# A minibinder against dihydroneopterin aldolase

The surface covered by this binder ran across several β-strands, a proline-rich loop and a short helix with the loop leading into it. It belonged to dihydroneopterin aldolase from the Bacteroidota/Chlorobiota group and offered a mixture of charged, polar and nonpolar side chains. All structures and binding effects described here were computed rather than measured.

Target sequence: MMDRLTIQGLQYHGKHGWYDQEKIDGNHFEVDVEVHGAFRGVSQLDQVADYEAMDKEIRSIMEGRSIDLIETICEQIGECLKSKMPAGSKSLSVRVRKVPPPIETPSAYAEIQMSWEIVDG

Starting binder, 89 residues: GEDRSPEELARLYARASAVSDDFDDVVERVAAALRIPRAAAFRIAANTEWRLFQEFLRREHGGRPSRANLNYSGRHEEFREYLRRLARR

Co-folded model of the target and the binder:
């Protein structure tokens, strides 16, 4: 009995990567955010996701200083967002994709997904 | 749409890149030309860019691309010229 809210395919360019060249030229990324919880009967602003605020927080990370690994990017996004989810939220999931990973073999993306339990404070 | 050959995608990307340095604008141009959603065009543009860079390295530098061979400022300018030549075909 959990409802689901998703924002999928947020697109960013960022100077993230392990090699110095990646930090200069950057890579292309996609981010998904998914929240599970109880979202029925909402009528107040603090009961709904603020999509603009979430975009701004994610964009600050993605366009900020270089981060070596998508695992670290994903962790930072989730830690930033978990306290900012609407009332009724029970869990948060974040997916980060590097599109494409800069490897010889053709591939669509490399993706990391992480999840957090949201503890009512 | 989705049946464009690799050569057609390469020229499309190169032409879009020739009129804009902004990757978001390149994605919008690719989406319009292929008549597909922006989300799909983003992936096509990003993958085409990487494929063309690999081709550039093979043709112009005789090597296989790797993370250690990724573009840096000097090669970035050569890659842009490679794309401009491709756009004229």
């Amino acid at each position: 009995m959990m409802d689901r809210l998703t924002i999928q395919g947020l697109q960013y360019h960022g100077k993230h990567g392990w090699y110095d060249q990646e930090k200069i030229d950057g890579n292309h990324f996609e981010v998904d955010v998914e929240v599970h919880g109880a979202f029925r009967g909402v009528s107040q602003l603090d009961q709904v996701a603020d999509y603009e605020a979430m975009d701004k927080e994610i964009r600050s990370i993605m366009e900020g200083r270089s981060i070596d690994l998508i695992e670290t990017i994903c962790e930072q996004i989730g830690e930033c967002l978990k306290s900012k989810m609407p009332a009724g939220s029970k869990s948060l999931s974040v997916r980060v994709r590097k599109v494409p990973p800069p490897i010889e073999t053709p591939s669509a993306y490399a993706e990391i997904q992480m999840s957090w339990e949201i503890v009512d404070g | 749409g989705e049946d464009r050959s690799p050569e057609e995608l390469a020229r499309l990307y190169a032409r879009a890149s020739a009129v804009s340095d902004d990757f978001d604008d390149v994605v919008e141009r690719v989406a319009a030309a292929l008549r597909i959603p922006r989300a799909a065009a983003f992936r096509i543009a990003a993958n085409t860019e990487w494929r063309l860079f690999q081709e550039f390295l093979r043709r112009e530098h005789g090597g296989r691309p790797s993370r250690a061979n990724l573009n840096y400022s000097g090669r970035h300018e050569e890659f842009r010229e490679y794309l401009r030549r491709l756009a004229r075909r």

Every substitution was made in the binder. Each variant was built from, and compared with, the best design so far, called the current lead.

## Binder helices 4 and 5

N71M, in helix 4, left predicted binding essentially unchanged. Asn71 had only grazed the target's Gln21, whereas the longer, nonpolar methionine lay against target Tyr19. The new contact brought no evident benefit, and the starting design remained the current lead.

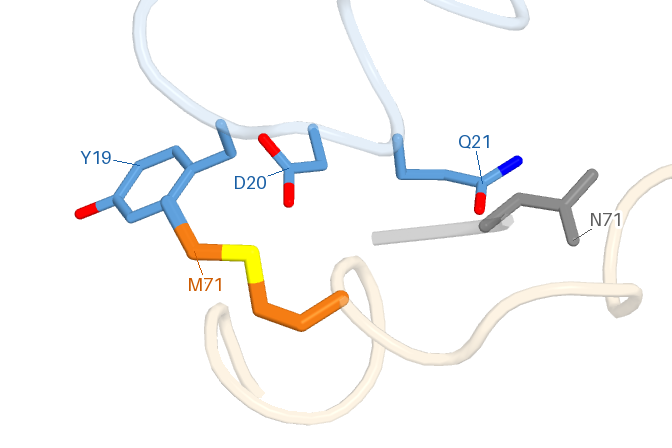
N71M near target Tyr19, Asp20 and Gln21, with the old side chain in gray (superimposed on the new pose), the new one in orange and target residues in blue. The close-ups each come from a single predicted structure, whose polar contacts are dashed; the text counts only contacts that most of the models share.

Y82W, in helix 5, also made little difference to predicted binding. Neither aromatic ring touched the target consistently, although the binder's His76 came to rest on target Asp25. The substitution was not kept.

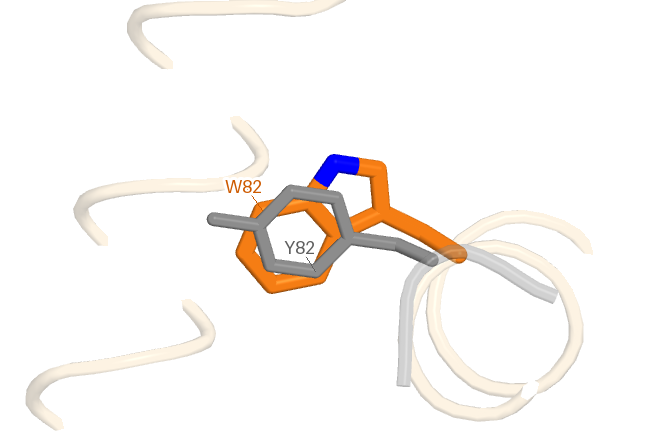
Y82W, with no target residue close enough to be shown.

## Helix 3 and the adjoining rim

E49R and Q54G, both in helix 3, were together predicted to weaken binding greatly. Glu49 had hydrogen-bonded to target His28, and Gln54 to the backbone of target Glu104. The model could not place this variant reliably. Charge reversal at 49 or a helix-destabilizing glycine at 54 could have been responsible.

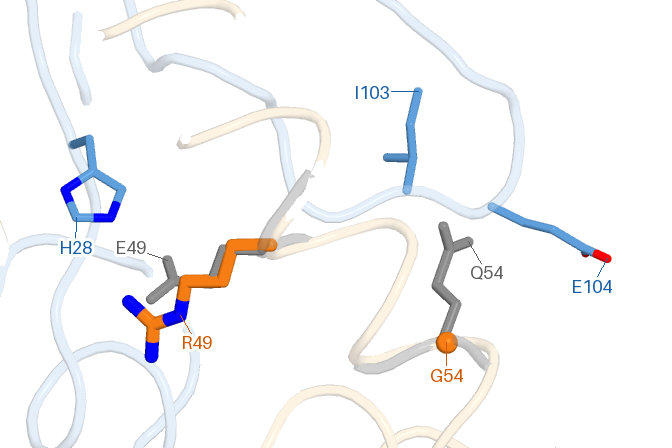
E49R and Q54G superimposed on the earlier pose, near target His28, Ile103 and Glu104.

Combining R43Q in helix 3 with N71S in helix 4 made the binder much less likely to bind, by the model, and left its position uncertain. Arg43 had formed a salt bridge with target Glu30 and lain against Val99 and Tyr109, despite the target's positive Arg97 nearby. Neutral glutamine could not preserve that charge pair. Since Asn71 had made so little contact, R43Q was the likelier cause, though it was not tested alone.

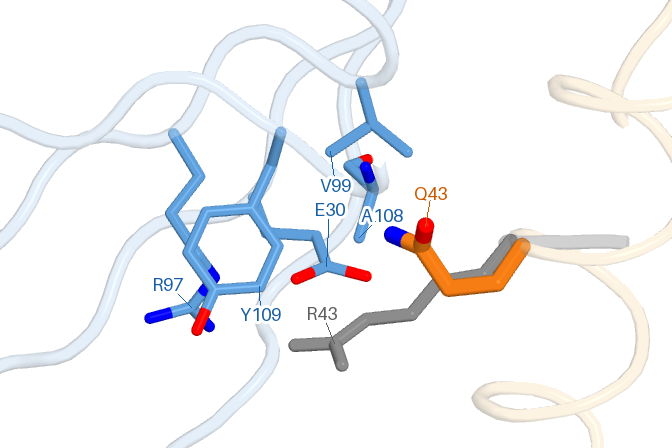
R43Q superimposed on the earlier pose, near target Glu30, Arg97, Val99 and Tyr109.

With F42R, in helix 3, predicted binding was far weaker. The phenylalanine ring had rested on target strand residues Gln11, His28, Phe29 and Glu30, and no dependable pose emerged with arginine. A flexible, charged side chain was probably a poor replacement for a flat, nonpolar one on this patch.

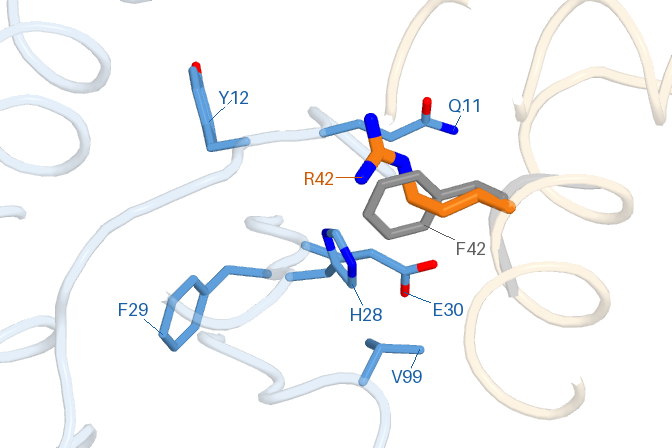
F42R superimposed on the earlier pose, near target Gln11, His28, Phe29 and Glu30.

N71T, in helix 4, neither strengthened nor weakened predicted binding appreciably. Threonine packed against target Gln21, which asparagine had only brushed. As with methionine, extra contact at this position did not displace the current lead.

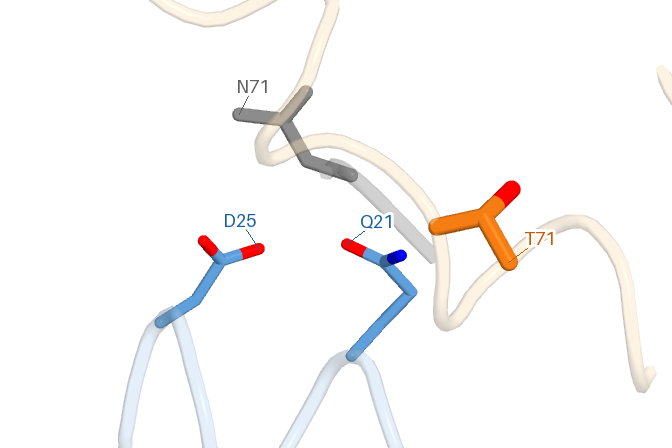
N71T beside target Gln21 and Asp25.

## The target's strands and proline-rich loop

A39P and N47H, both in helix 3, were together predicted to strengthen binding greatly. Ala39 had scarcely reached target Gln11, but Pro39 hydrogen-bonded to it through its backbone. Asn47 had touched target Pro100, while His47 lay against Val99, Pro100 and Ala108 and hydrogen-bonded to the Ala108 backbone.

Histidine's flat, polar ring may have suited a loop offering both nonpolar surface and backbone partners, and proline may have steadied the early part of the helix. Their contributions could not be separated.

Elsewhere, binder Phe42 exchanged target Glu30 for Tyr12, Phe53 reached target Gln21, and Leu70 gained a backbone hydrogen bond with target Asp20. Binder Arg43 lost its packing on target Val99 and Tyr109. This variant became the current lead.

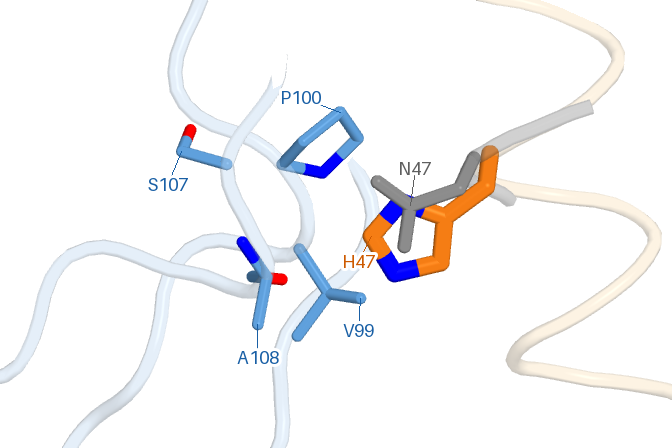
N47H beside target Val99, Pro100, Ser107 and Ala108.

## Facing the target's short helix

F53I in helix 3, paired with L70Y in helix 4, left predicted binding about level. Ile53 lost the contact Phe53 had made with target Gln21. Leu70 had packed on target Tyr19 and made backbone hydrogen bonds with Asp20 and Gln21. Tyr70 instead lay against Gln21 and Asp25 and hydrogen-bonded to the latter. Gains and losses may have balanced, and neither substitution was kept.

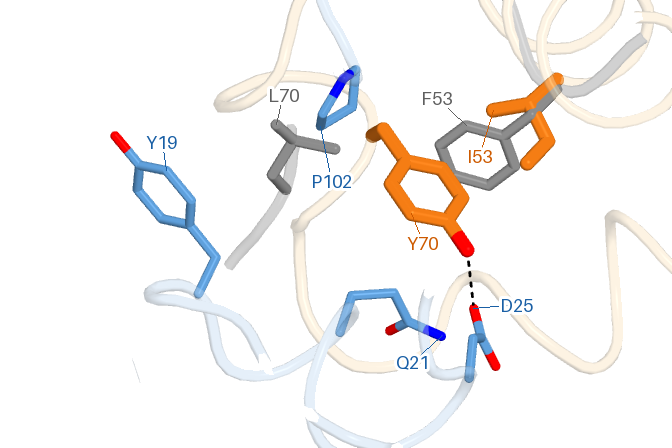
F53I and L70Y near target Tyr19, Gln21, Asp25 and Pro102.

E49H, in helix 3, had no appreciable effect on predicted binding. Glutamate's hydrogen bond to target His28 gave way to ring packing on that residue and a hydrogen bond to target Asp25. The binder's His76 meanwhile lost its own bond to Asp25. Position 49 evidently did not need a negative charge, but the current lead stood.

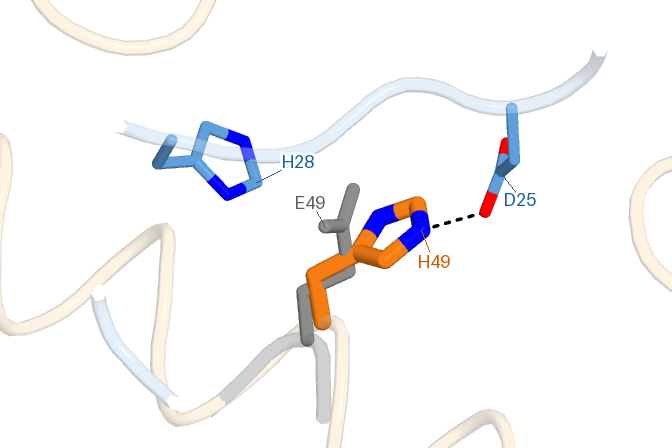
E49H beside target Asp25 and His28.

## Around target His28 and Val99

A46Q in helix 3, together with R67K in helix 4, made predicted binding much weaker. Ala46 had fitted against target His28 and Val99, and Arg67 had lain on target Tyr19. The variant found no reliable pose. Glutamine may have been too large for alanine's space, although lysine also lacked arginine's flat guanidinium group, which packs well on aromatic rings.

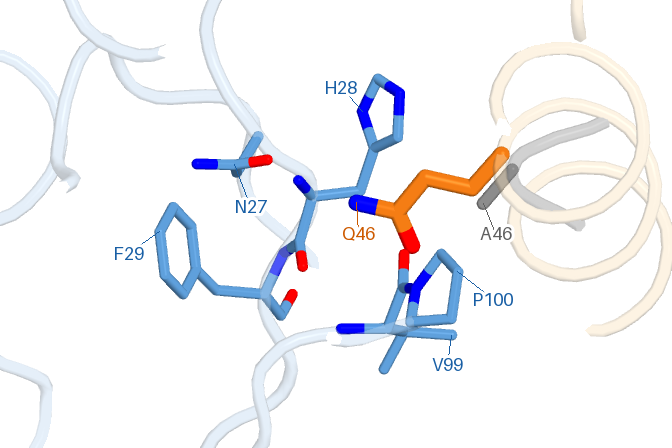
A46Q superimposed on the earlier pose, near target His28, Phe29, Val99 and Pro100.

F42I, in helix 3, was predicted to weaken binding sharply. Isoleucine still touched target Gln11 and His28 but no longer reached Tyr12. The binder's Phe23 and Glu49 also lost their contacts with target His28, and its Ala46 lost Val99. Taken with F42R, this suggested that the site needed the breadth of an aromatic ring as well as hydrophobicity.

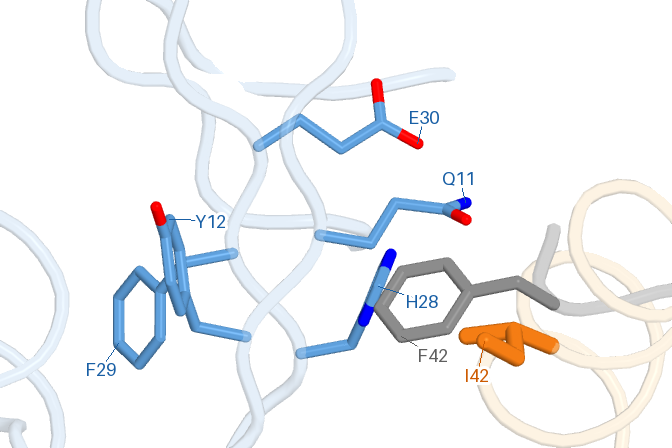
F42I near target Gln11, Tyr12, His28, Phe29 and Glu30.

A46Q with R75V, the latter in helix 5, was far less likely to bind, by the model, and could not be positioned with confidence. Arg75 had made only a glancing contact with target Gln21. Both variants carrying Gln46 had now fared badly, which pointed to crowding against target His28 and Val99, though neither isolated that substitution.

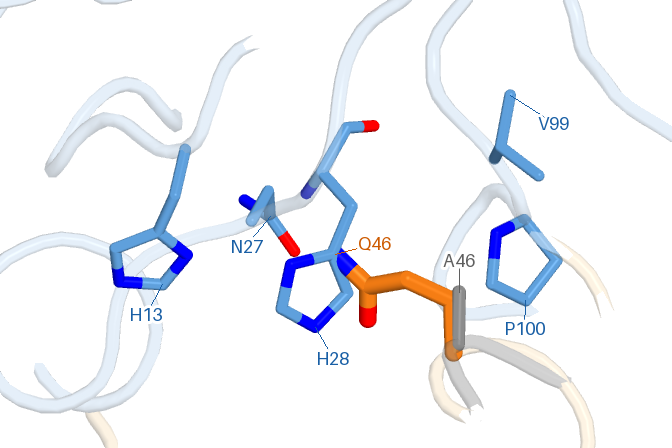
A46Q superimposed on the earlier pose, near target Asn27, His28, Val99 and Pro100.

For R43H and H47I, both in helix 3, predicted binding was much weaker. His43 packed on target Glu30 and Val99 and hydrogen-bonded to Glu30, but arginine's salt bridge was gone. Ile47 merely skimmed target Pro100, losing histidine's contacts with Val99 and Ala108, including the hydrogen bond that its nonpolar side chain could not make. Binder Phe42 also lost target Tyr12. Either substitution, or both, could have caused the decline.

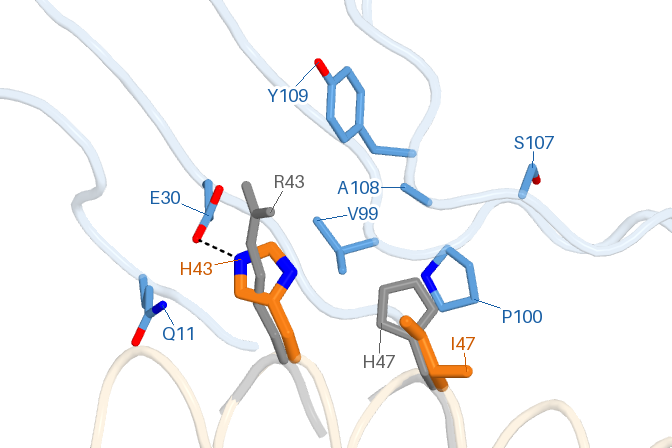
R43H and H47I near target Glu30, Val99, Pro100 and Ala108.

## The edge near target Gln21 and Asp25

Y72A, in the loop after helix 4, was predicted to strengthen binding. In the current lead Tyr72 had hardly touched target Gln21, and alanine made no lasting contact at all, so the contacts did not explain the gain. This variant became the current lead.

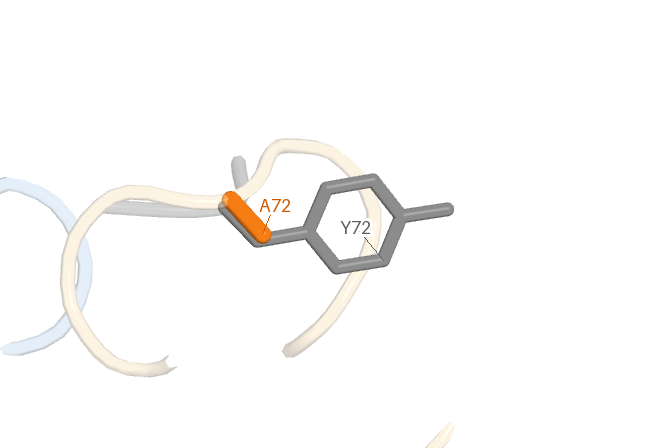
Y72A, with no target residue close enough to be shown.

F53L in helix 3, combined with N69G in helix 4, gave weaker predicted binding. Leucine lost phenylalanine's contact with target Gln21, while neither residue at 69 engaged the target steadily. The binder's neighboring Leu70 lost its packing on target Tyr19 and Gln21 and its backbone hydrogen bond with Gln21. The pair was not kept.

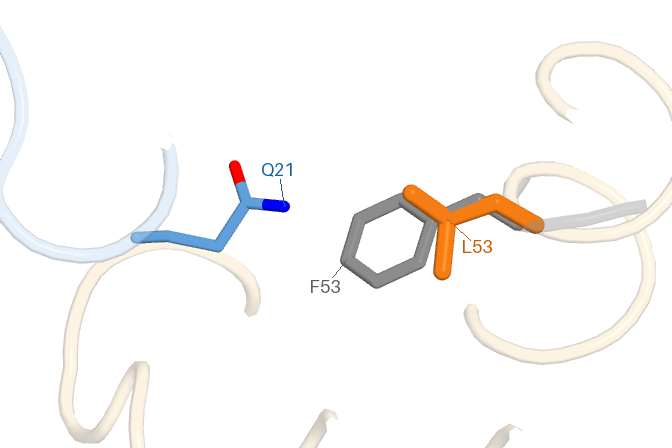
F53L beside target Gln21.

N69G alone was also predicted to weaken binding, so F53L was not needed for a decline. Position 69 again had no consistent partner, but contacts shifted around it. Binder Leu70 left target Gln21 and reached Pro102, and binder Arg64 lost its packing on target Glu104. Glycine may have loosened helix 4, affecting the interface indirectly.

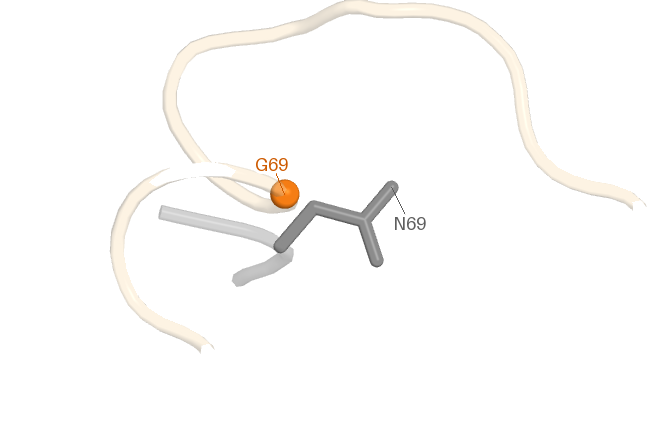
N69G, with no target residue close enough to be shown.

E49H, made in the lead carrying Ala72, left predicted binding about the same. As before, histidine replaced the hydrogen bond to target His28 with packing and took over the bond to target Asp25 from binder His76. Glu49 was retained.

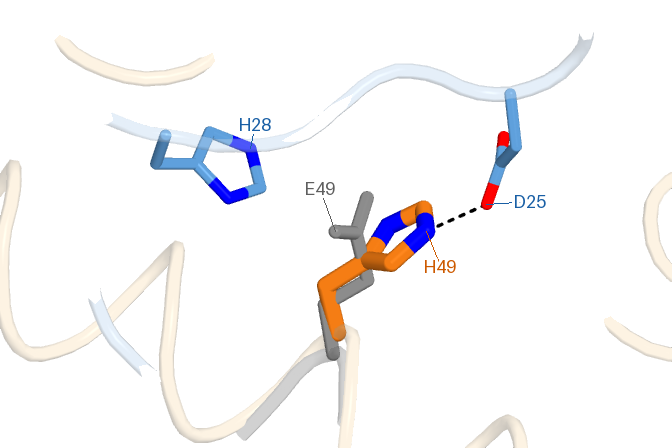
E49H near target Asp25 and His28.

## The interface as a whole

The best design carried A39P, N47H and Y72A. Its interface was modelled with confidence, and its predicted binding was far stronger than that of the starting design.

Final binder: GEDRSPEELARLYARASAVSDDFDDVVERVAAALRIPRPAAFRIAAHTEWRLFQEFLRREHGGRPSRANLNASGRHEEFREYLRRLARR

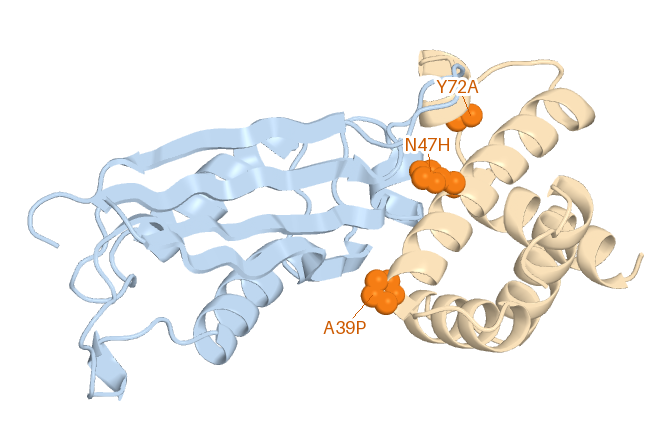
The final complex, with the target in pale blue, the binder in pale orange and side chains that differ from the start as orange spheres.

The predictions favored an interface carried by binder helix 3. Position 42 called for an aromatic ring over target Gln11, Tyr12 and His28. Variants with paired substitutions pointed, less directly, to a positive arginine at 43 opposite target Glu30 and a small residue at 46 against His28 and Val99. They also favored Pro39 near target Gln11 together with His47, which both packed on the proline-rich loop and hydrogen-bonded to its backbone. Binder Trp50 lay on target Pro100, Pro102 and Ile103 but was never varied.

Toward the rim, the model accepted glutamate or histidine at 49 and methionine or threonine in place of Asn71, and it preferred alanine to tyrosine at 72. The predictions argued against arginine or isoleucine at 42 and glycine at 69, and probably against added bulk at 46 or loss of the charge at 43.